Engineer: The target is a DUF4440 domain-containing protein from Mycolicibacterium sp. P9-64.

Target sequence: MQRHECRRCRHEREAHSMKGDLVEEQANGDQVRAVLDRWLAAFNAKDSKTLFSLYDPETVYANSGSGRMDGVEGLRPWYEAVFKDRSLCVLFKEETLFEVNGLALIAGKFHFRYLQADGSHRPGGCGRVALLFREDEDGAWRLAYDIDNEAPDVLPVDFE

Starting minibinder: MEEDVKVEKKDNKLIVTMPDGSQAIFTVENVDELYEQHGNFYKQLGIALVELLKKRLEEDGEPISEDEILVIETLIDPDNRMKLKVYRAKQ

The predicted pose of the binder on its target:
Amino acid sequence: MQRHECRRCRHEREAHSMKGDLVEEQANGDQVRAVLDRWLAAFNAKDSKTLFSLYDPETVYANSGSGRMDGVEGLRPWYEAVFKDRSLCVLFKEETLFEVNGLALIAGKFHFRYLQADGSHRPGGCGRVALLFREDEDGAWRLAYDIDNEAPDVLPVDFE
Amino acid sequence: MEEDVKVEKKDNKLIVTMPDGSQAIFTVENVDELYEQHGNFYKQLGIALVELLKKRLEEDGEPISEDEILVIETLIDPDNRMKLKVYRAKQ
């Protein structure tokens, strides 16, 4: 089996070569995009077990209307309540991706919709979200910060 | 303290400054519009970036000292992809 390069070993090499100045370079975002894709699929399927498995235990959720929630255990009742509405769906459209020193950000537009009995969708809220992921010691990426805000320049038509 | 975090605009940048002087600096288009409509979003993003990177430095055994600040700048590379530059600065 090809040995997986661990987070600490990768950063030690980078830190050594750039002593006194941390210049972070984005290699690619495919692993982080895959985690987000799994999160979106779990949200839309109301699969809370998979959803919470994608979080750093010390994750933070910050929303302008609801305040700050700390820890995956602090989020759990909130998402479990949200999942009682089986019709709720979320769409995401990426605008920005950064990856630096075991930290990654994906930011973009979101749109909530409600699946109707006839298969159509009734529009819900729109806004922007920034999702920060951390790489753990085994190289797995987990959601460590979720910041969302409604945004008047984000419209349902942006997702057509 | 989120109340003591400041958001300023300068040229084409939004600058989020923590109480200890650490900064997240976002190079943006239409800085006036983004400041007016999305200032709180960038404030929270700046807080998150500084918090997570400080935590990572501590975990890696390289915490910032009391006379240092952490500075995070957005950069656009030649392939038009956004990157972060992260460095320490002395006060």
């Amino acid at each position: 089996m090809q040995r997986h390069e661990c987070r600490r070993c990768r950063h030690e090499r980078e830190a050594h070569s750039m002593k006194g100045d941390l210049v972070e370079e984005q290699a690619n975002g495919d692993q982080v995009r895959a985690v987000l894709d799994r999160w979106l699929a779990a949200f839309n399927a109301k699969d809370s077990k998979t959803l919470f498995s994608l979080y750093d235990p010390e994750t933070v959720y910050a929303n302008s209307g609801s305040g700050r929630m700390d820890g995956v255990e602090g989020l759990r009742p909130w998402y479990e309540a949200v999942f009682k509405d089986r019709s709720l769906c979320v769409l995401f459209k990426e605008e920005t991706l950064f990856e630096v020193n075991g930290l990654a950000l994906i930011a973009g537009k979101f749109h909530f919709r409600y699946l109707q009995a006839d298969g159509s969708h009734r529009p819900g809220g729109c806004g922007r979200v920034a999702l920060l992921f951390r790489e753990d010691e085994d190289g797995a990426w987990r959601l460590a910060y979720d910041i969302d805000n409604e945004a008047p320049d984000v419209l349902p038509v942006d997702f057509e | 303290m989120e109340e003591d975090v400041k958001v300023e605009k300068k040229d084409n940048k939004l600058i989020v400054t923590m109480p200890d002087g650490s900064q997240a600096i976002f190079t943006v288009e239409n800085v006036d519009e983004l400041y007016e409509q999305h200032g709180n979003f960038y404030k929270q993003l700046g807080i998150a970036l500084v918090e997570l990177l400080k935590k990572r430095l501590e975990e890696d055994g390289e915490p910032i000292s009391e006379d240092e600040i952490l500075v995070i700048e957005t950069l656009i590379d030649p392939d038009n992809r956004m990157k972060l530059k992260v460095y320490r600065a002395k006060q």

Analyst: Every structure and outcome here comes from computational prediction, and no binding has been measured.

Engineer: How would binding shift if the binder took on glutamate 59 to serine and valine 86 to leucine?

Analyst: It would probably weaken sharply, and the mutant has no reliable placement on the target. Serine cannot keep the salt bridge from Glu59, on the binder's helix, to the target's Arg134. Val86, on a binder strand, only grazes the target around Leu22. The lost charge pair is a plausible cause, but either swap could be responsible.

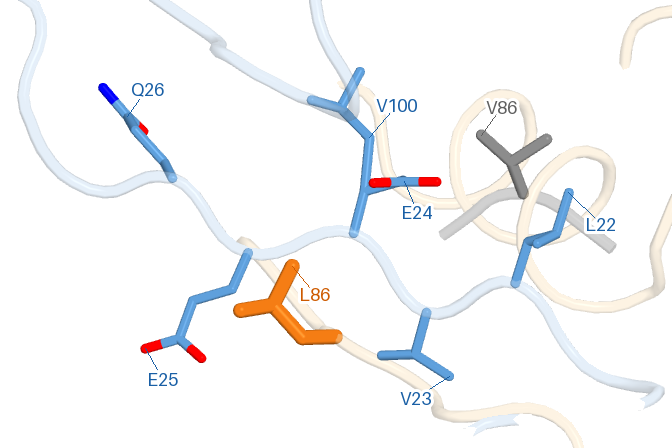
Valine 86 to leucine, overlaid on the parent's pose near target Leu22, Val23 and Val100, with the old side chain gray, the new one orange and target residues blue. The close-ups each come from a single predicted structure, whose polar contacts are dashed; the discussion ignores those that don't recur across predictions.

Engineer: Compare the parent sequence with a mutant carrying leucine 52 to alanine and tyrosine 87 to leucine. Which binds more tightly?

Analyst: The parent, by a wide predicted margin. Its Leu52 nestles among the target's Leu103, Leu132, Ala144 and Tyr145, while Tyr87 just brushes Asp21. The mutant finds no dependable binding position. Alanine may leave that hydrophobic patch unfilled, though the swaps aren't separated.

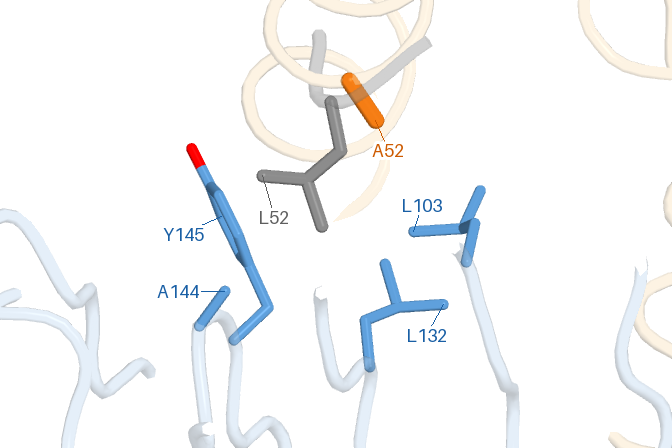
Leucine 52 to alanine, with target Leu103, Leu132, Ala144 and Tyr145.

Engineer: Is aspartate 60 to asparagine affinity-enhancing, affinity-reducing or neutral?

Analyst: Neutral, by prediction, so the parent stays. Asp60 on the helix hardly reaches the target's Asn101, and asparagine makes no lasting contact. The charge seems to matter little in this parent.

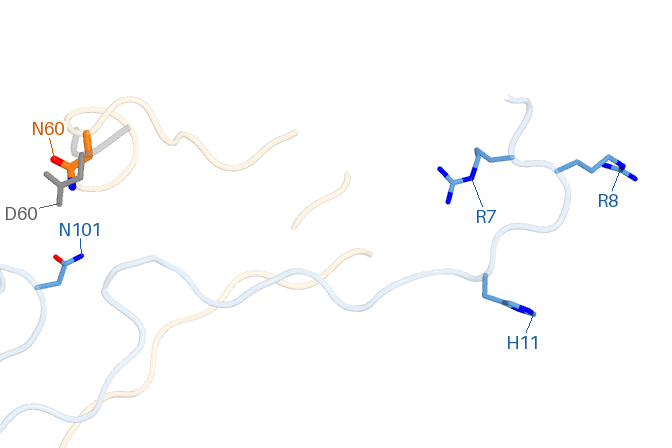
Aspartate 60 to asparagine, with target Arg7, Arg8, His11 and Asn101.

Engineer: Assuming leucine 53 to phenylalanine were built, would it beat the parent sequence?

Analyst: Most likely, yes, and it becomes the new parent. Leu53 rests against the target's Leu103, whereas phenylalanine also reaches Val100. Contacts shift elsewhere, with the binder's Leu84 leaving Val100, but the larger ring plausibly covers this hydrophobic surface better.

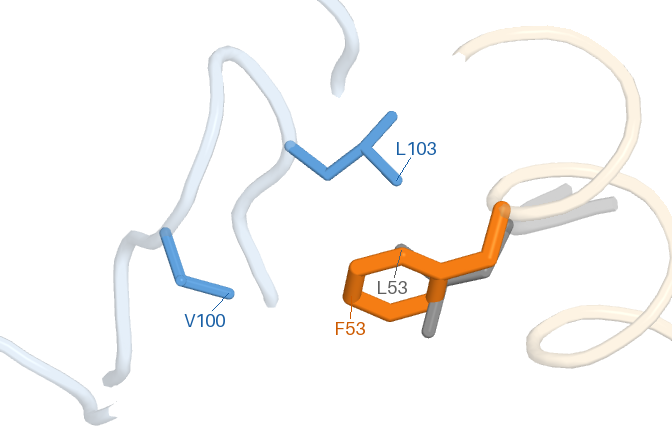
Leucine 53 to phenylalanine, with target Val100 and Leu103.

Engineer: Does pairing leucine 52 to glutamine with arginine 81 to glutamine favour binding or disfavour it?

Analyst: It is predicted to favour it, and both swaps carry forward. Gln52 loses the target's Ala144 but still lies against Leu103, Leu132 and Tyr145, so a polar side chain with enough reach can apparently serve here. Position 81 goes from skimming Glu25 to no consistent contact. Elsewhere, the binder's His38 gains a hydrogen bond to Asp153. Neither swap can take the credit alone.

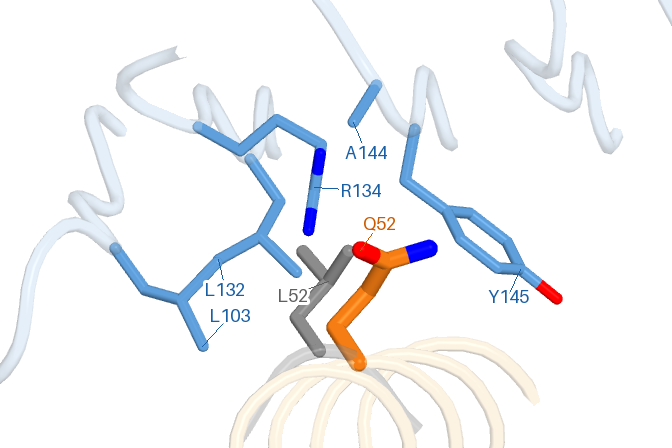
Leucine 52 to glutamine, with target Leu103, Leu132, Arg134 and Tyr145.

Engineer: How would binding shift with methionine 82 to isoleucine?

Analyst: It would probably not shift, so methionine stays. From the binder's strand, Met82 touches the target's Thr96 and Phe98. The shorter, branched isoleucine keeps only Thr96, while the binder's Leu84 regains Val100, perhaps compensating.

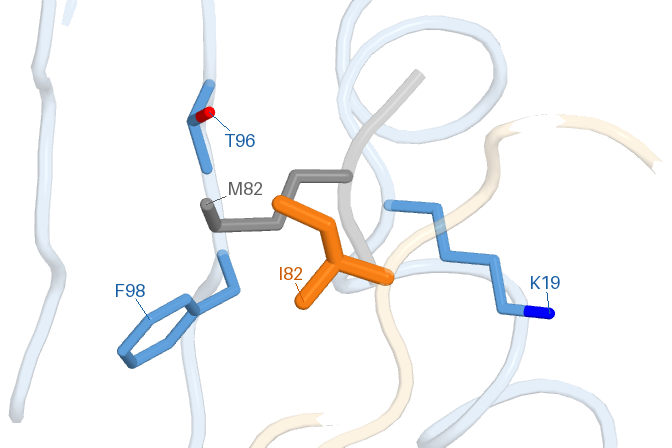
Methionine 82 to isoleucine, with target Thr96 and Phe98.

Engineer: Which binds more tightly, the parent sequence or a mutant with glutamate 2 to glutamine and leucine 45 to histidine?

Analyst: The parent is expected to, by far. Glu2 sits in a loop with no regular target contact, while Leu45 on the helix leans on the target's Leu105 and Ile147. The mutant cannot be placed with confidence. A polar ring against those hydrocarbon side chains is the likelier culprit, though it isn't isolated.

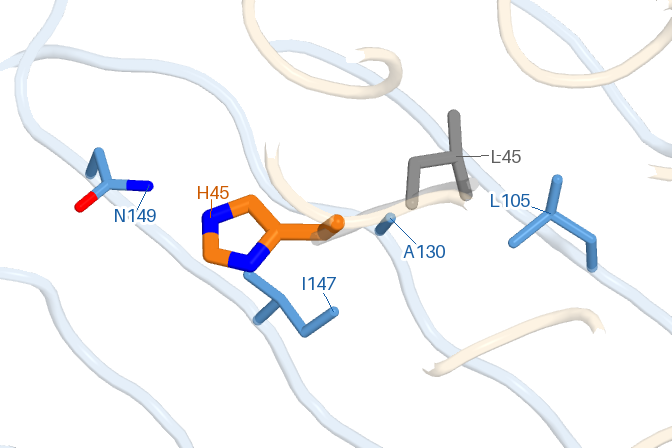
Leucine 45 to histidine, with target Leu105, Ala130 and Ile147.

Engineer: How would you classify arginine 56 to lysine?

Analyst: As affinity-reducing, in the model. Although close to the target's positive Arg7 and Arg134, Arg56 lies against Arg7 and Asn101 and hydrogen-bonds to the backbone of Gly102 and Glu135. Lysine keeps only Asn101, and the binder's Asp60 loses a salt bridge with Arg7. The charge is unchanged, so arginine's broad, hydrogen-bonding tip probably makes the difference.

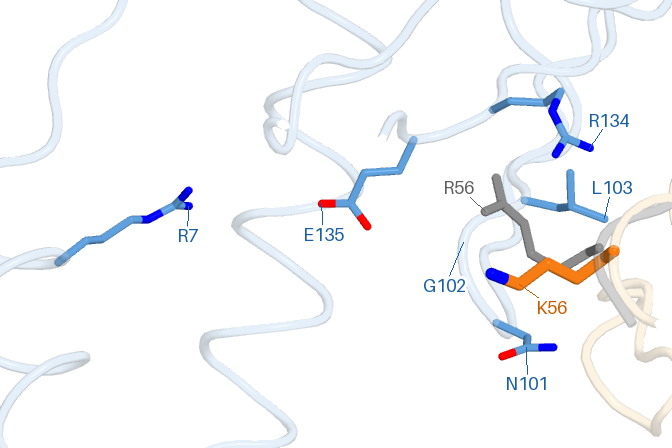
Arginine 56 to lysine, with target Arg7, Asn101, Gly102 and Glu135.

Engineer: Would leucine 45 to histidine plus methionine 82 to lysine beat the parent sequence?

Analyst: Probably not; it would fall far short, with no trustworthy arrangement of the complex. Histidine again replaces the leucine facing the target's Leu105 and Ile147, and lysine brings a charge to the site beside Thr96 and Phe98. Both mutants containing His45 fare badly, which casts suspicion on it without clearing Lys82.

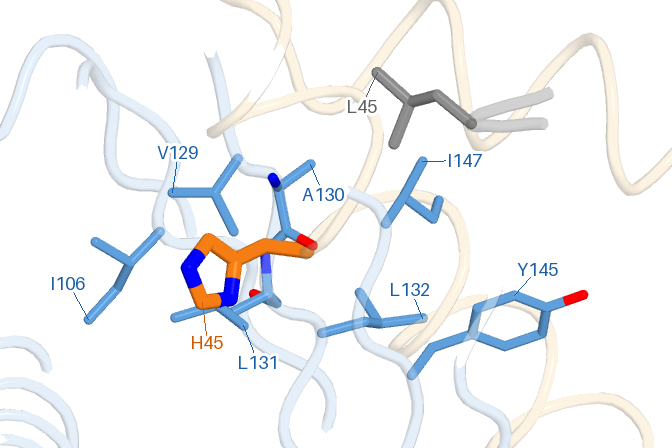
Leucine 45 to histidine, overlaid on the parent's pose near target Ala130, Leu132, Tyr145 and Ile147.

Engineer: Does phenylalanine 41 to tryptophan favour binding or disfavour it?

Analyst: The prediction is that it disfavours it. Phe41 on the helix sits against the target's Arg128, Val129, Ala130 and Ile147. Tryptophan extends to Ala107, Asp148 and Asn149 and hydrogen-bonds to the backbone of Arg128 and Ile147. Those added contacts don't explain the decline; the bulkier ring may simply fit less comfortably.

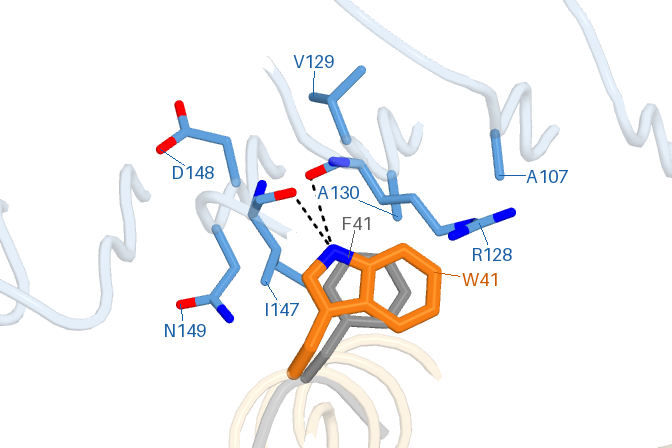
Phenylalanine 41 to tryptophan, with target Arg128, Val129, Ala130, Ile147 and Asn149.

Engineer: What happens to binding with leucine 45 to methionine and tyrosine 87 to phenylalanine?

Analyst: Probably little, and neither swap is kept. Met45 trades the target's Leu105 and Ile147 for Ala130, while position 87 gives up faint contact with Met18 and Gly20. The binder's Glu51 also loses its hydrogen bond to Tyr145. Set beside the histidine mutants, this suggests position 45 needs hydrophobic character more than an exact shape.

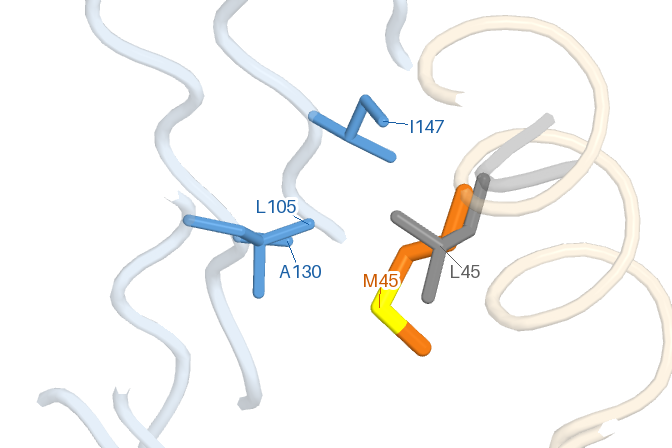
Leucine 45 to methionine, with target Leu105, Ala130 and Ile147.

Engineer: Compare arginine 56 to lysine plus methionine 82 to glutamine with the parent sequence. Which binds more tightly?

Analyst: The parent should, and by a lot. The mutant's position on the target is uncertain. It gives up the arginine that bonds to the target's backbone and puts a polar amide where methionine meets Thr96 and Phe98. Lys56 alone costs less, so Gln82 probably adds to the damage.

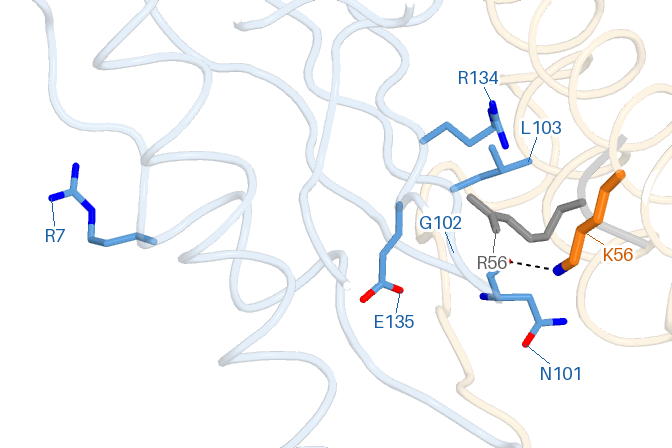
Arginine 56 to lysine, with target Arg7, Asn101, Gly102 and Glu135.

Engineer: Is glutamine 23 to lysine enhancing, reducing or neutral?

Analyst: It is predicted to be neutral and isn't kept. Neither side chain at this binder strand position maintains contact with the target, so the added charge presumably has nothing to act on.

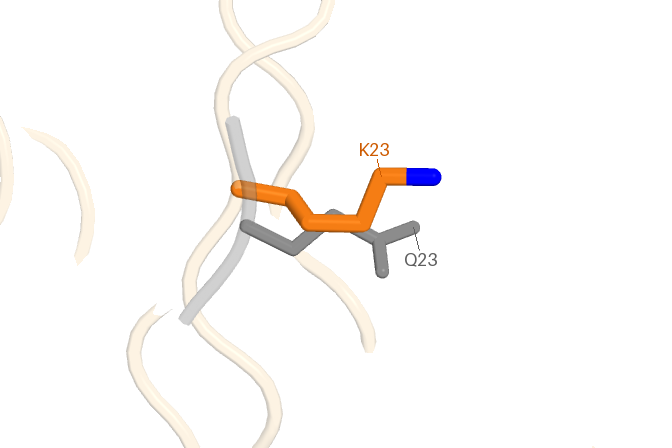
Glutamine 23 to lysine, with no target residue near enough to draw.

Engineer: If glutamine 37 to leucine and leucine 84 to proline were built together, would they beat the parent sequence?

Analyst: Most likely, yes, by a large margin, and this mutant becomes the parent. Position 37 on the helix stays marginal, brushing the target's Pro152 instead of Asp153. Pro84 retains leucine's contact with Phe98 and adds Glu24. Elsewhere, the binder's His38 settles against Arg128, Leu49 meets Leu132 and Asp60 hydrogen-bonds to Asn101, though Leu45 leaves Leu105. Proline often disrupts strands, but here its rigid ring might hold a useful backbone shape. Which swap drives the gain remains open.

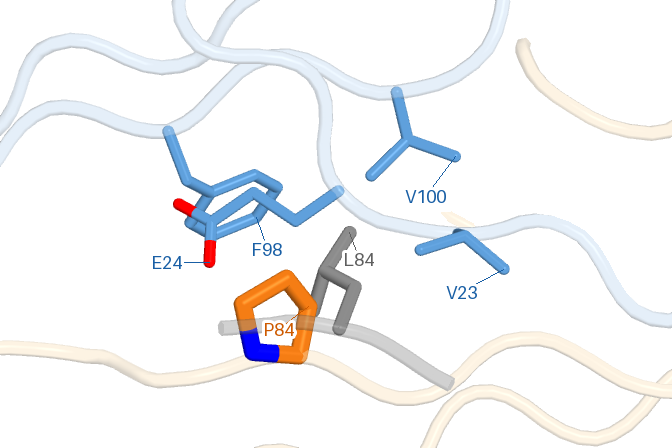
Leucine 84 to proline, with target Val23, Glu24, Phe98 and Val100.

Engineer: Do phenylalanine 53 to leucine and glutamine 81 to tyrosine favour binding?

Analyst: They strongly disfavour it in the prediction, which yields no convincing complex. In this parent, Phe53 spans the target's Leu22, Val100 and Leu103, and Gln81 hydrogen-bonds to the backbone of Glu95. Leucine reverses an earlier gain, but the starting design accommodates it, so Tyr81 or the combination may contribute.

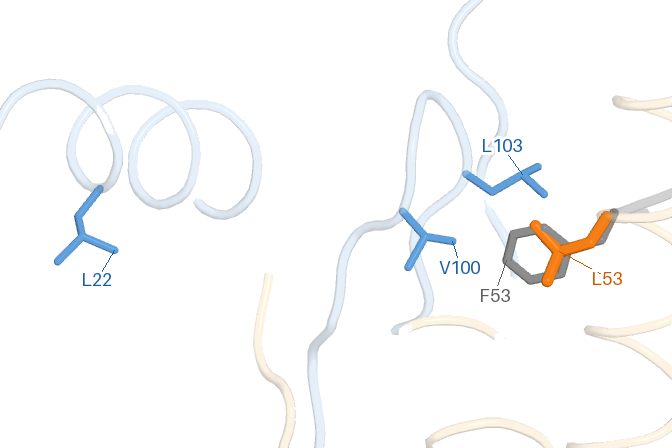
Phenylalanine 53 to leucine, with target Leu22, Val100 and Leu103.

Engineer: How would binding shift with leucine 49 to methionine?

Analyst: It would probably stay level, so leucine remains. Leu49 on the helix rests on the target's Leu132, while methionine only skims Leu132 and Phe98, and the binder's Asn40 picks up Ser64. This position seems to accept either hydrophobic side chain.

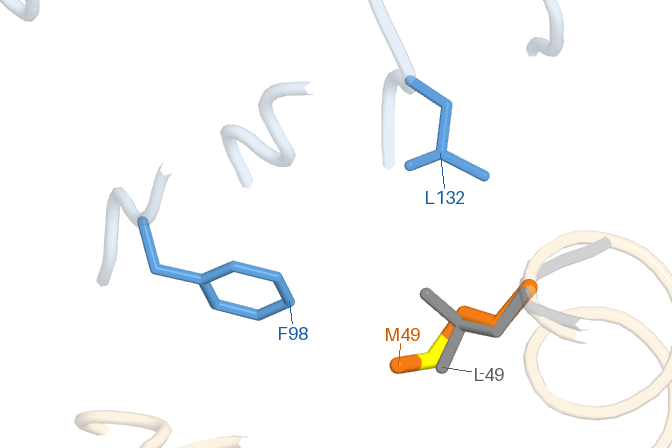
Leucine 49 to methionine, with target Phe98 and Leu132.

Engineer: Which binds more tightly, the valine 86 to aspartate mutant or the parent sequence?

Analyst: The parent, by a large computed margin. Val86 now lies against the target's Leu22 and shares a backbone hydrogen bond with it. With aspartate, no binding position is reliable. A charge beside leucine, on a residue poorly suited to strands, probably undermines both interactions.

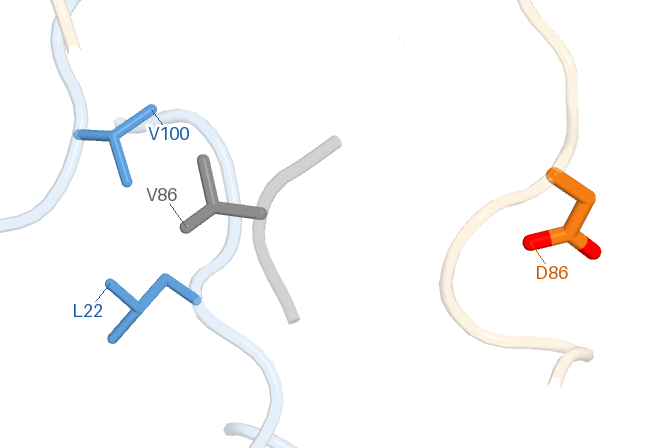
Valine 86 to aspartate, overlaid on the parent's pose near target Leu22 and Val100.

Engineer: Which design comes out best overall?

Analyst: The one carrying glutamine 37 to leucine, leucine 52 to glutamine, leucine 53 to phenylalanine, arginine 81 to glutamine and leucine 84 to proline. It is predicted to bind far better than the start, with a confidently modelled interface.

Its sequence: MEEDVKVEKKDNKLIVTMPDGSQAIFTVENVDELYELHGNFYKQLGIALVEQFKKRLEEDGEPISEDEILVIETLIDPDNQMKPKVYRAKQ

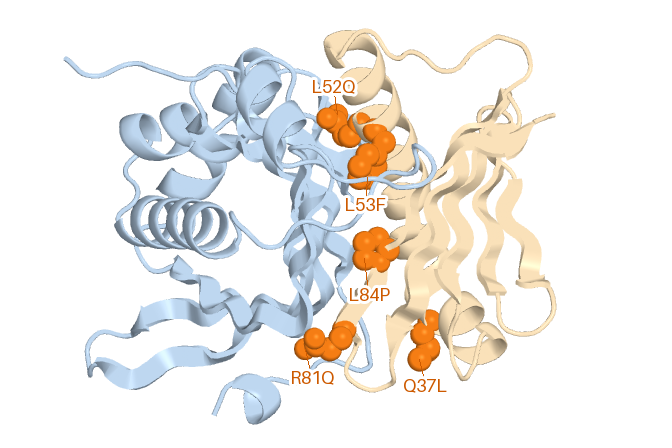
The final complex, with the target pale blue, the binder pale orange and side chains that differ from the start as orange spheres.

Engineer: What does this target want from a binder?

Analyst: The predictions favour a helix laying hydrophobic side chains across the target's strands: phenylalanine at 41 against Arg128, Ala130 and Ile147, leucine or methionine at 45 and 49, and phenylalanine at 53 over Leu22, Val100 and Leu103. Position 52 seems to need the reach of leucine or glutamine.

Polar contacts border that surface. Arginine is favoured at binder position 56 for its hydrogen bonding to the target's backbone. In the best model, the binder's Glu51, Lys55, Glu59 and Asp60 pair with Arg68, Glu58, Arg134 and Arg7 respectively, though their individual worth is unsettled.

On the binder's strand, the predictions favour methionine or isoleucine at 82 beside Thr96 and valine at 86 against Leu22. Pro84 against Phe98 and Gln81 by Glu95 belong too, although each arrives with a partner swap.

They argue against tryptophan at 41, lysine at 56 and aspartate at 86. Less certainly, because the evidence comes from paired swaps, they discourage histidine at 45, alanine at 52, serine at 59 and polar side chains at 82.